# Reshaping a minibinder against Csm2

A tyrosine stood out from one helix of the target, offering a broad aromatic ring on a surface rich in arginine and lysine. That target was the CRISPR system Cms protein Csm2 from Phycisphaerae, and its partner was a 91-residue minibinder. All structures and binding effects described here were predicted by computation, and none was measured.

Target sequence: MAQMYQNNHRQQPFRGGRSPSLQPPATPSVPVKFYLDAEKTQLNPTLLNVDAEKQADQLHQKINSAQIRRFFGEIKNLSLRLQQGRPWTQIEPLFRMLRSKAAYASGTSKITSEFSTFISENVDRVKDQRDFEAFVLYFEAMLGFAYGKGLVKK

Starting binder: MTEKEKDELIFELEQMLSIPKFIELLSEDGEEDYEEVLEEIQKMSPEEILKEIREIMEKYPEDKDILFKKFGTTEEEFIKKAEELLEALSQ

Predicted structure:
């Protein structure tokens, strides 16, 4: 696992070079495929059910509802801006910043490492506006399962 | 400048406020409806936006330094950009 993390010895500074002991293995998010087809017209039929539920189960600690809502609320706002006519070129940088926001929130203990990894890996999986639209639905479905399973604290 | 260009500058300034606002919301553990917060930001004048940015950043000095590092910028660069947008909107 750590060798596949790779490429570099890399961009994250290993503070004084103690990389294996200072960087616990990241728990990967559920690997998902948003669409079945290259034109991105056929949503993956397991995305909003099996995959979303599996991802919710991976958030094995009760997580703070307010913090989750801030991330989901921000994603929903970006989606709303697209619906109102703002181009993806204006929204994409704001969406990409969620990776940094998740790293900040995790580094200050506001969210779990599992939720931070879910955000950052899915930000990376989204390549274009069509993927973003699917991700919004997926995130919402995943949260629905998390609430239904009592995994979210009030 | 054109109406479209003005709208784009206002949008950029609003999005710049969202970064320190994110720190504030995470730090205060509030129940604020995030949609309501975003609606309030859209009602702010550019001058009010810059004032709010400065106030939040003064309130959370350690958190802002951590966050700006994650974004690959500095407070000085961030504030300079916001001031440039305000100046352009005042033309």

The binder's first helix ran across the site from target Arg86 to Arg70. The following loop also met Arg70, the second helix lay against target Glu74, Asn77 and Arg81, and the fourth gathered around the target's tyrosine, Tyr104. Each variant made two changes to the template, meaning the best design so far, so its outcome belonged to the pair.

## F22Y and K70A

Binder Phe22, in the first helix, rested against target Phe71 and Lys101, while Lys70, in the fourth, touched target Ala103. With tyrosine and alanine in their places, the variant scored below the template. It could not be placed reliably on the target. Burying a hydroxyl or shortening the lysine may have been costly.

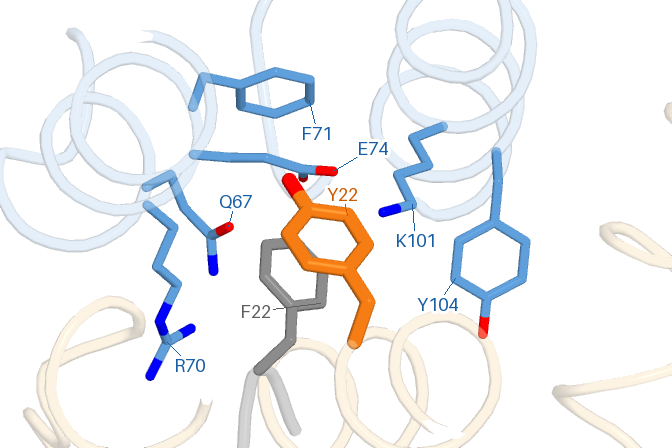
F22Y near target Phe71, Lys101 and Tyr104, with the old side chain gray, the new one orange and target residues blue. The close-ups each come from a single predicted structure, whose polar contacts are dashed; the text goes by what most predictions agree on, which may be fewer bonds.

## F11N and L25F

Asparagine replaced binder Phe11, which lay among target Arg81, Arg86, Gln90 and Leu94. Phenylalanine replaced Leu25, which touched target Arg70 and hydrogen-bonded to it through the backbone. The predicted effect was strongly negative, and no dependable complex emerged. A small amide probably could not cover the nonpolar patch formed by leucine and the arginine stems.

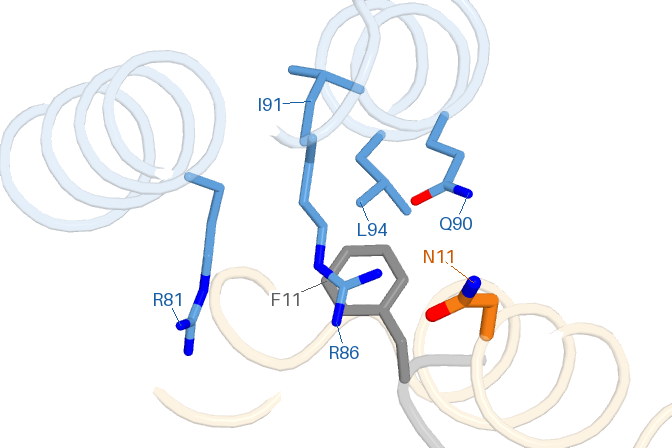
F11N overlaid on the template's pose, beside target Arg81, Arg86 and Leu94.

## F11W and Q42F

Binder Phe11 and the second helix's Gln42 both leaned on target Arg81. Enlarging them to tryptophan and phenylalanine had a negative predicted effect and left the binding arrangement uncertain. Aromatic rings can stack well on arginine, but these may have crowded the space around it.

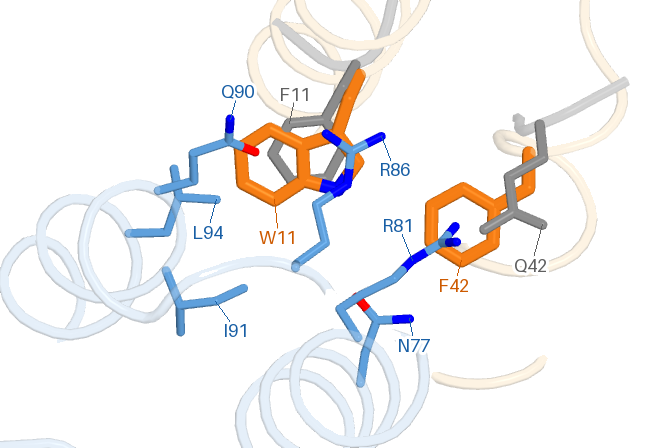
F11W and Q42F with target Asn77, Arg81, Arg86 and Leu94.

## G30E and D63Y

The binder's loop residue Gly30, whose backbone hydrogen-bonded to target Arg70, became glutamate. Asp63, which touched and hydrogen-bonded to target Tyr104 from the fourth helix, became tyrosine. This variant scored far below the template, with no trustworthy placement. Glycine permits backbone angles that other residues resist, so the loop may have lost its shape.

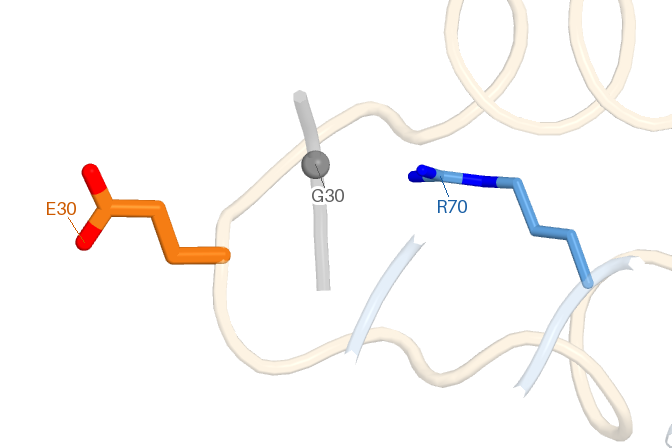
G30E superimposed on the template's pose, next to target Arg70.

## I66K and F71M

In the binder's fourth helix, lysine replaced Ile66, which touched target Tyr104, and methionine replaced Phe71, which met target Met97, Ser100 and Lys101. The predicted effect was positive, and the variant became the template.

Binder Lys66 stayed against the tyrosine, Met71 kept only the Met97 contact, and binder Lys70 now also rested on target Ser100. Lysine can lay its carbon chain on a ring while keeping its charge in water, and flexible methionine may have let the helix settle.

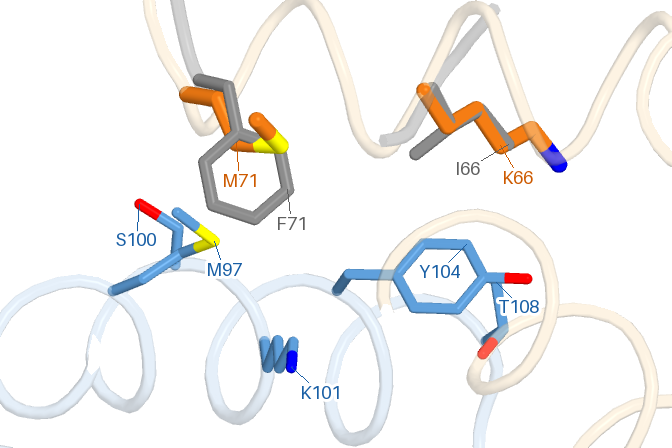
F71M and I66K with target Met97, Ser100, Lys101 and Tyr104.

## F11I and L67R

Binder Phe11, against target Arg81, Arg86 and Leu94, became isoleucine, and Leu67, against target Tyr104, became arginine. The pair scored far below the template and gave no reliable complex. Branched isoleucine may have been a poor substitute for a flat ring, while arginine added positive charge near an already basic surface.

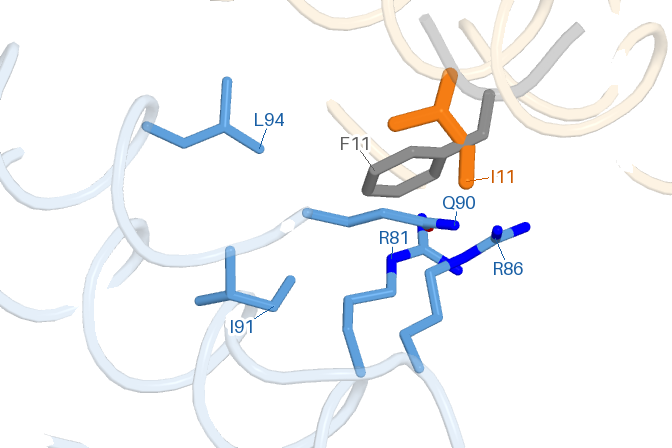
F11I laid onto the template's pose, among target Arg81, Arg86 and Leu94.

## L26F and L67Y

Phenylalanine and tyrosine replaced two binder leucines: Leu26, which touched target Tyr104, Ala105 and Lys110, and Leu67, which also bordered Tyr104. A large negative predicted effect followed.

Phe26 reached target Gln67, Arg70 and Phe71, and Tyr67 shifted to target Lys101. Neither retained Tyr104, and binder Ile23 lost it too, while binder Lys70 let go of target Ser100. The larger rings apparently found new neighbors at the expense of the fit around the tyrosine.

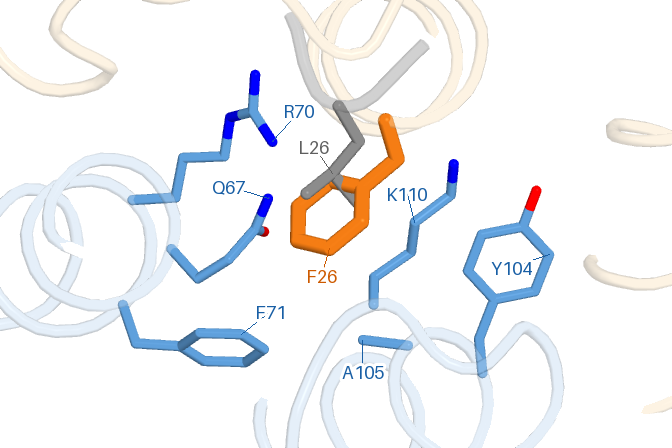
L26F with target Gln67, Arg70, Phe71, Tyr104 and Lys110.

## F22D and Y34G

Aspartate replaced binder Phe22, which sat among target Phe71, Lys101 and Tyr104, and glycine replaced Tyr34, which met target Glu74 from the second helix. The variant scored far below the template, and its position was unresolved. Likely costs included burying a charge among rings and loosening a helix with glycine.

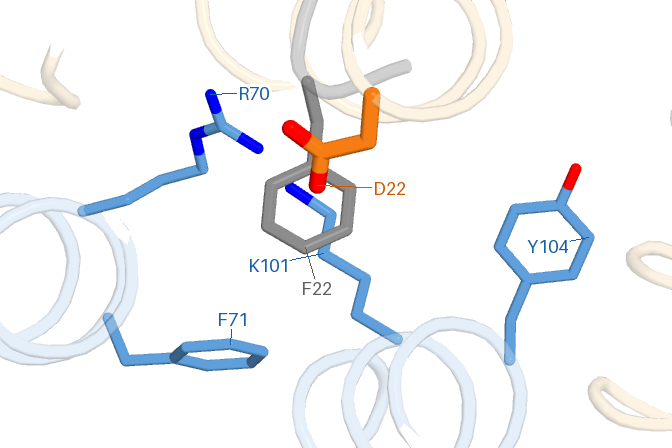
F22D with target Arg70, Phe71, Lys101 and Tyr104.

## L26D and D63P

Binder Leu26, still against target Tyr104, Ala105 and Lys110, became aspartate, while Asp63, hydrogen-bonded to Tyr104, became proline. The predicted effect was strongly positive, and both changes entered the template.

Asp26 kept touching Tyr104, hydrogen-bonded to target Thr108, and formed both a salt bridge and a backbone hydrogen bond with Lys110. Pro63 only grazed the tyrosine. Target Arg70 gained contact with binder Phe22 and exchanged its backbone hydrogen bond with binder Leu25 for one with Glu32. A short acid plausibly suited the target loop's hydroxyl and positive charge, outweighing the contacts lost at binder positions 23, 38 and 63.

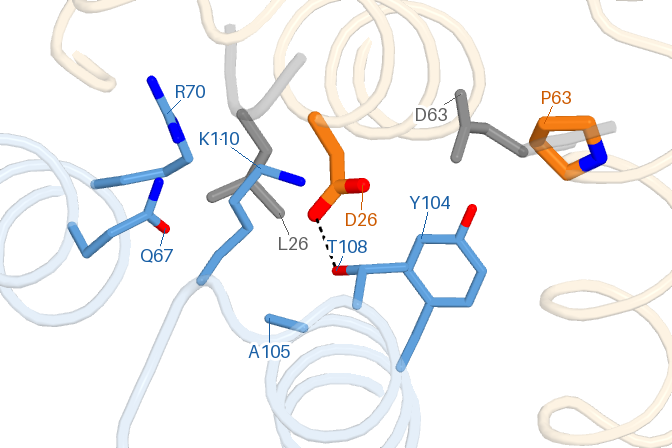
L26D and D63P with target Arg70, Tyr104, Thr108 and Lys110.

## D26N and Q42Y

Asparagine replaced binder Asp26, the partner of target Thr108 and Lys110, and tyrosine replaced Gln42, which now only brushed target Arg81. The result scored far below the template.

Asn26 preserved the Thr108 hydrogen bond but lost the salt bridge and backbone bond to Lys110. Tyr42 hydrogen-bonded to target Asn77 and Arg81, while binder Glu32 and Tyr34 lost contacts. The new bonds seemingly could not repay the missing charge pair and those neighboring losses.

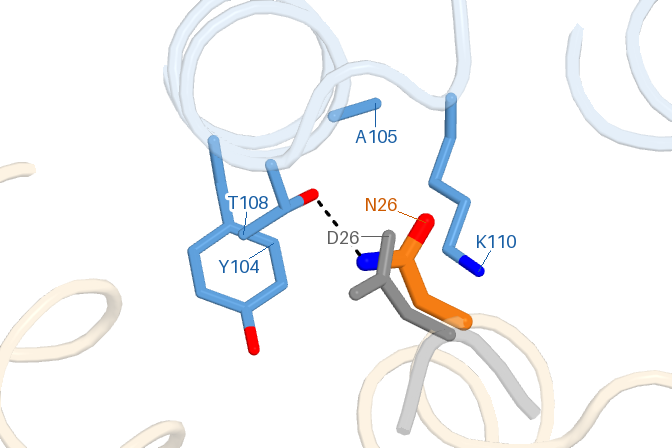
D26N with target Tyr104, Ala105, Thr108 and Lys110.

## E8W and G30I

Binder Glu8, at the fringe of target Arg86 and Gln90, became tryptophan, and Gly30, backbone-bonded to target Arg70, became isoleucine. The predicted effect was strongly negative, without a credible bound arrangement. As with G30E, adding a side chain may have distorted the loop, although the bulky tryptophan could also have interfered.

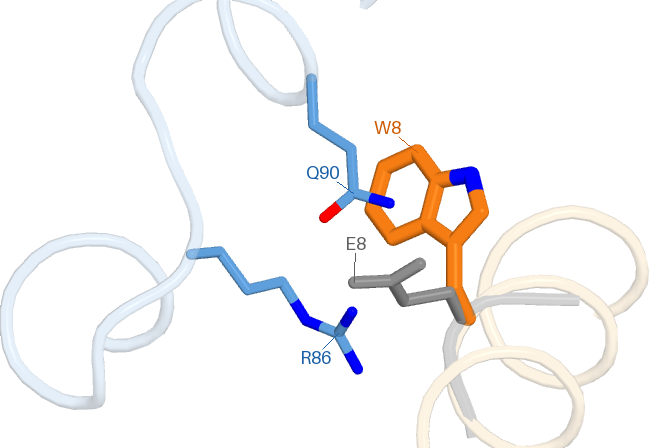
E8W overlaid on the template's pose, near target Arg86 and Gln90.

## D7E and D26T

Binder Asp7 and Asp26 formed salt bridges with target Arg86 and Lys110, respectively. With glutamate and threonine there, the variant scored far below the template.

Glu7 scarcely reached Arg86, and Thr26 touched target Tyr104 and Lys110 without the aspartate's polar bonds. Binder Glu8 and Glu35 gained salt bridges to target Arg86 and Lys76, but binder residues 32 to 34 lost contacts. Where a charge pair sat probably mattered more than simply having one.

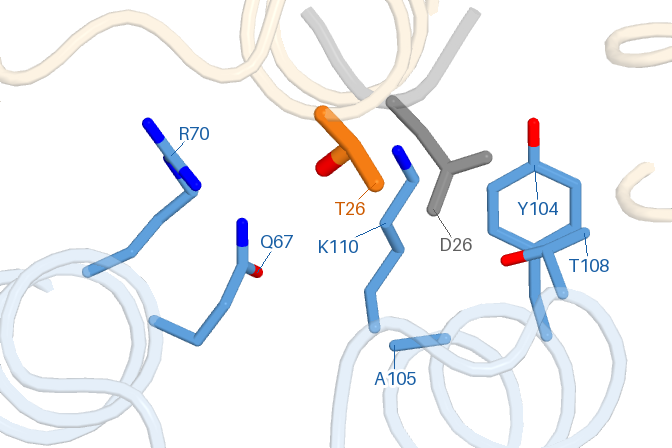
D26T with target Arg70, Tyr104, Thr108 and Lys110.

## L25N and Q42T

Asparagine replaced binder Leu25, which lay along target Arg70, and threonine replaced Gln42, marginally in contact with target Arg81. The predicted effect was large and negative, and the complex was poorly defined. Leucine may have fitted the arginine's stem in a way that neither this amide nor the earlier phenylalanine could.

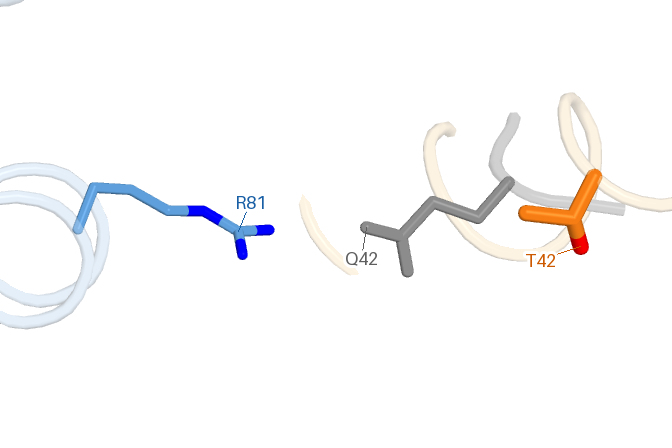
Q42T superimposed on the template's pose, beside target Arg81.

## I19E and L67M

Binder Ile19, touching target Met97, became glutamate, and Leu67, against target Ser100 and Tyr104, became methionine. This pair scored far below the template. No reliable contacts were available to explain why, though a carboxylate would be a poor match for the target's nonpolar methionine.

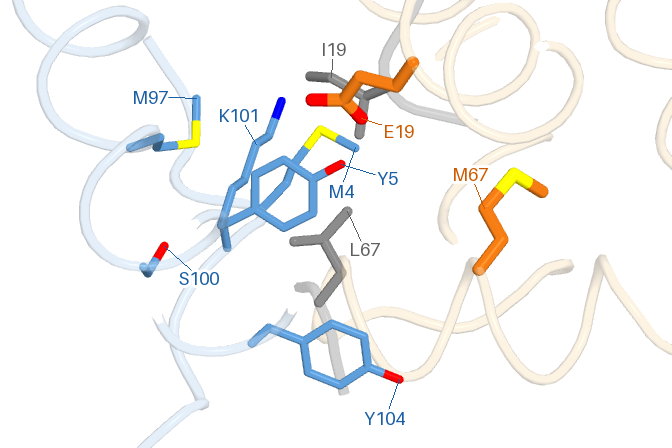
I19E and L67M with target Met97, Ser100, Lys101 and Tyr104.

## Y34E and K66Y

Glutamate replaced binder Tyr34, which spanned target Arg70, Gly73, Glu74 and Asn77, and tyrosine replaced Lys66, beside target Tyr104. The predicted effect was strongly negative.

Glu34 retained only Gly73 and Glu74, bringing two acids close together. Tyr66 touched target Ala103 and Tyr104, but binder Lys70 lost Tyr104 and binder Glu32 lost its bond to Arg70. Charge repulsion and reduced coverage at position 34 offered a likely explanation.

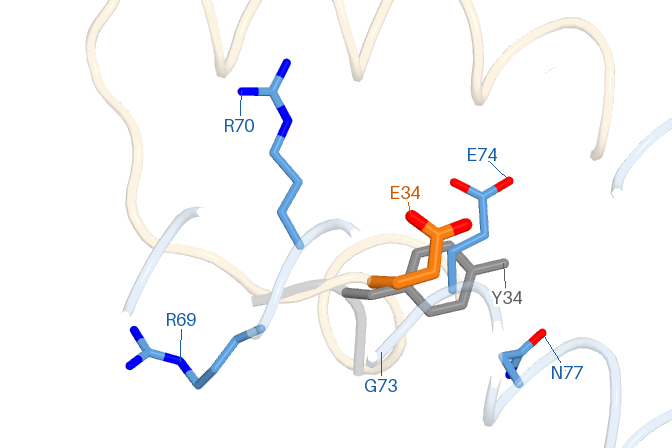
Y34E with target Arg70, Gly73, Glu74 and Asn77.

## S18V and K70L

Binder Ser18, which just reached target Lys101, became valine. Binder Lys70, which rested on target Ala103 and Tyr104 and made a backbone hydrogen bond to Ser100, became leucine. The variant scored above the template and replaced it.

Both new residues kept their predecessors' contacts, so the contacts did not explain the gain. Leucine may have covered the same patch without bringing a positive charge toward a basic target.

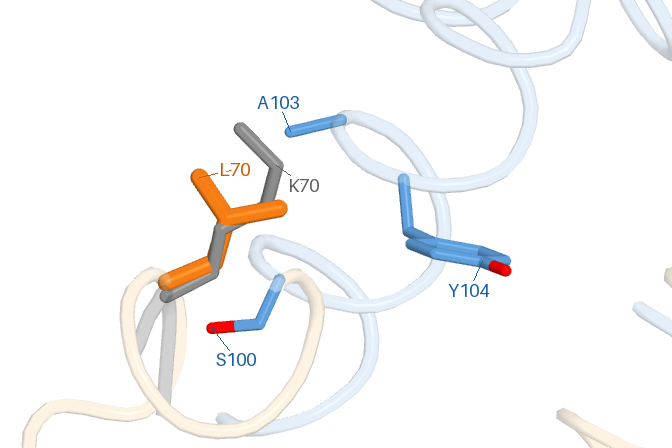
K70L with target Ser100, Ala103 and Tyr104.

## F22R and K66R

Arginines replaced binder Phe22, enclosed by target Arg70, Phe71, Lys101 and Tyr104, and binder Lys66, which also bordered Tyr104. The variant scored far below the template and had no convincing placement. K66R conserved charge, so the likelier problem was a new positive charge at position 22, in an aromatic pocket flanked by basic residues.

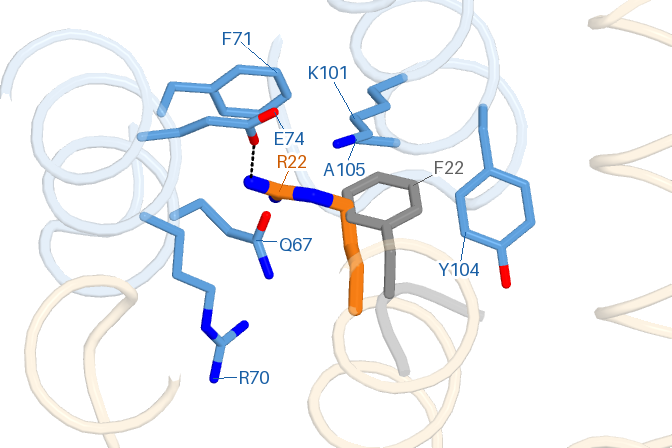
F22R with target Arg70, Phe71, Lys101 and Tyr104.

## The resulting design

The best design was the template left by S18V and K70L, which also carried L26D, D63P, I66K and F71M. It scored far above the starting binder, and its interface was predicted with confidence.

Final binder: MTEKEKDELIFELEQMLVIPKFIELDSEDGEEDYEEVLEEIQKMSPEEILKEIREIMEKYPEPKDKLFKLMGTTEEEFIKKAEELLEALSQ

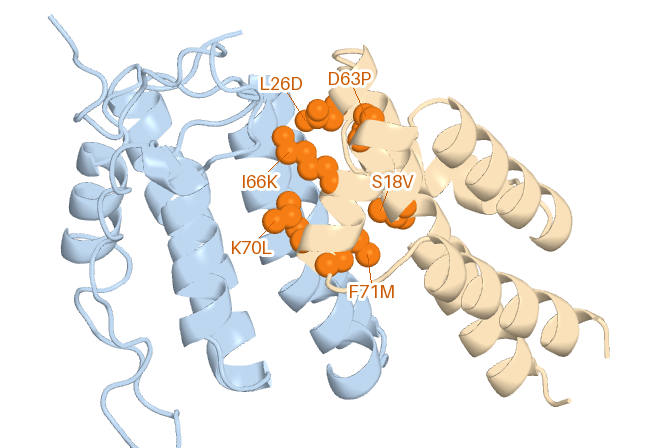
The whole final complex, with the target pale blue, the binder pale orange and side chains that differ from the start as orange spheres.

## What Csm2 wanted from a binder

The predictions favored a first helix with phenylalanine at position 11, over target Leu94 and the neighboring arginines, and at 22, between target Phe71 and Tyr104. They favored aspartate at 26, facing target Thr108 and Lys110. Binder Asp7 paired with target Arg86, while Ile19 and Leu25 supplied nonpolar contact.

In the binder's loop, the favored design kept Gly30 among acids, with Asp29 and Glu31 bridging to target Lys110 and Lys154. Binder Tyr34 then covered target Gly73, Glu74 and Asn77. The fourth helix did best with nonaromatic side chains: Lys66, Leu67 and Leu70 around target Tyr104, and Met71 on target Met97.

The predictions disfavored variants that replaced the binder's rings at 11, 22 or 34, neutralized Asp26, gave Gly30 a side chain or added rings around target Tyr104. Because the changes came in pairs, each of these single-position preferences remained an inference.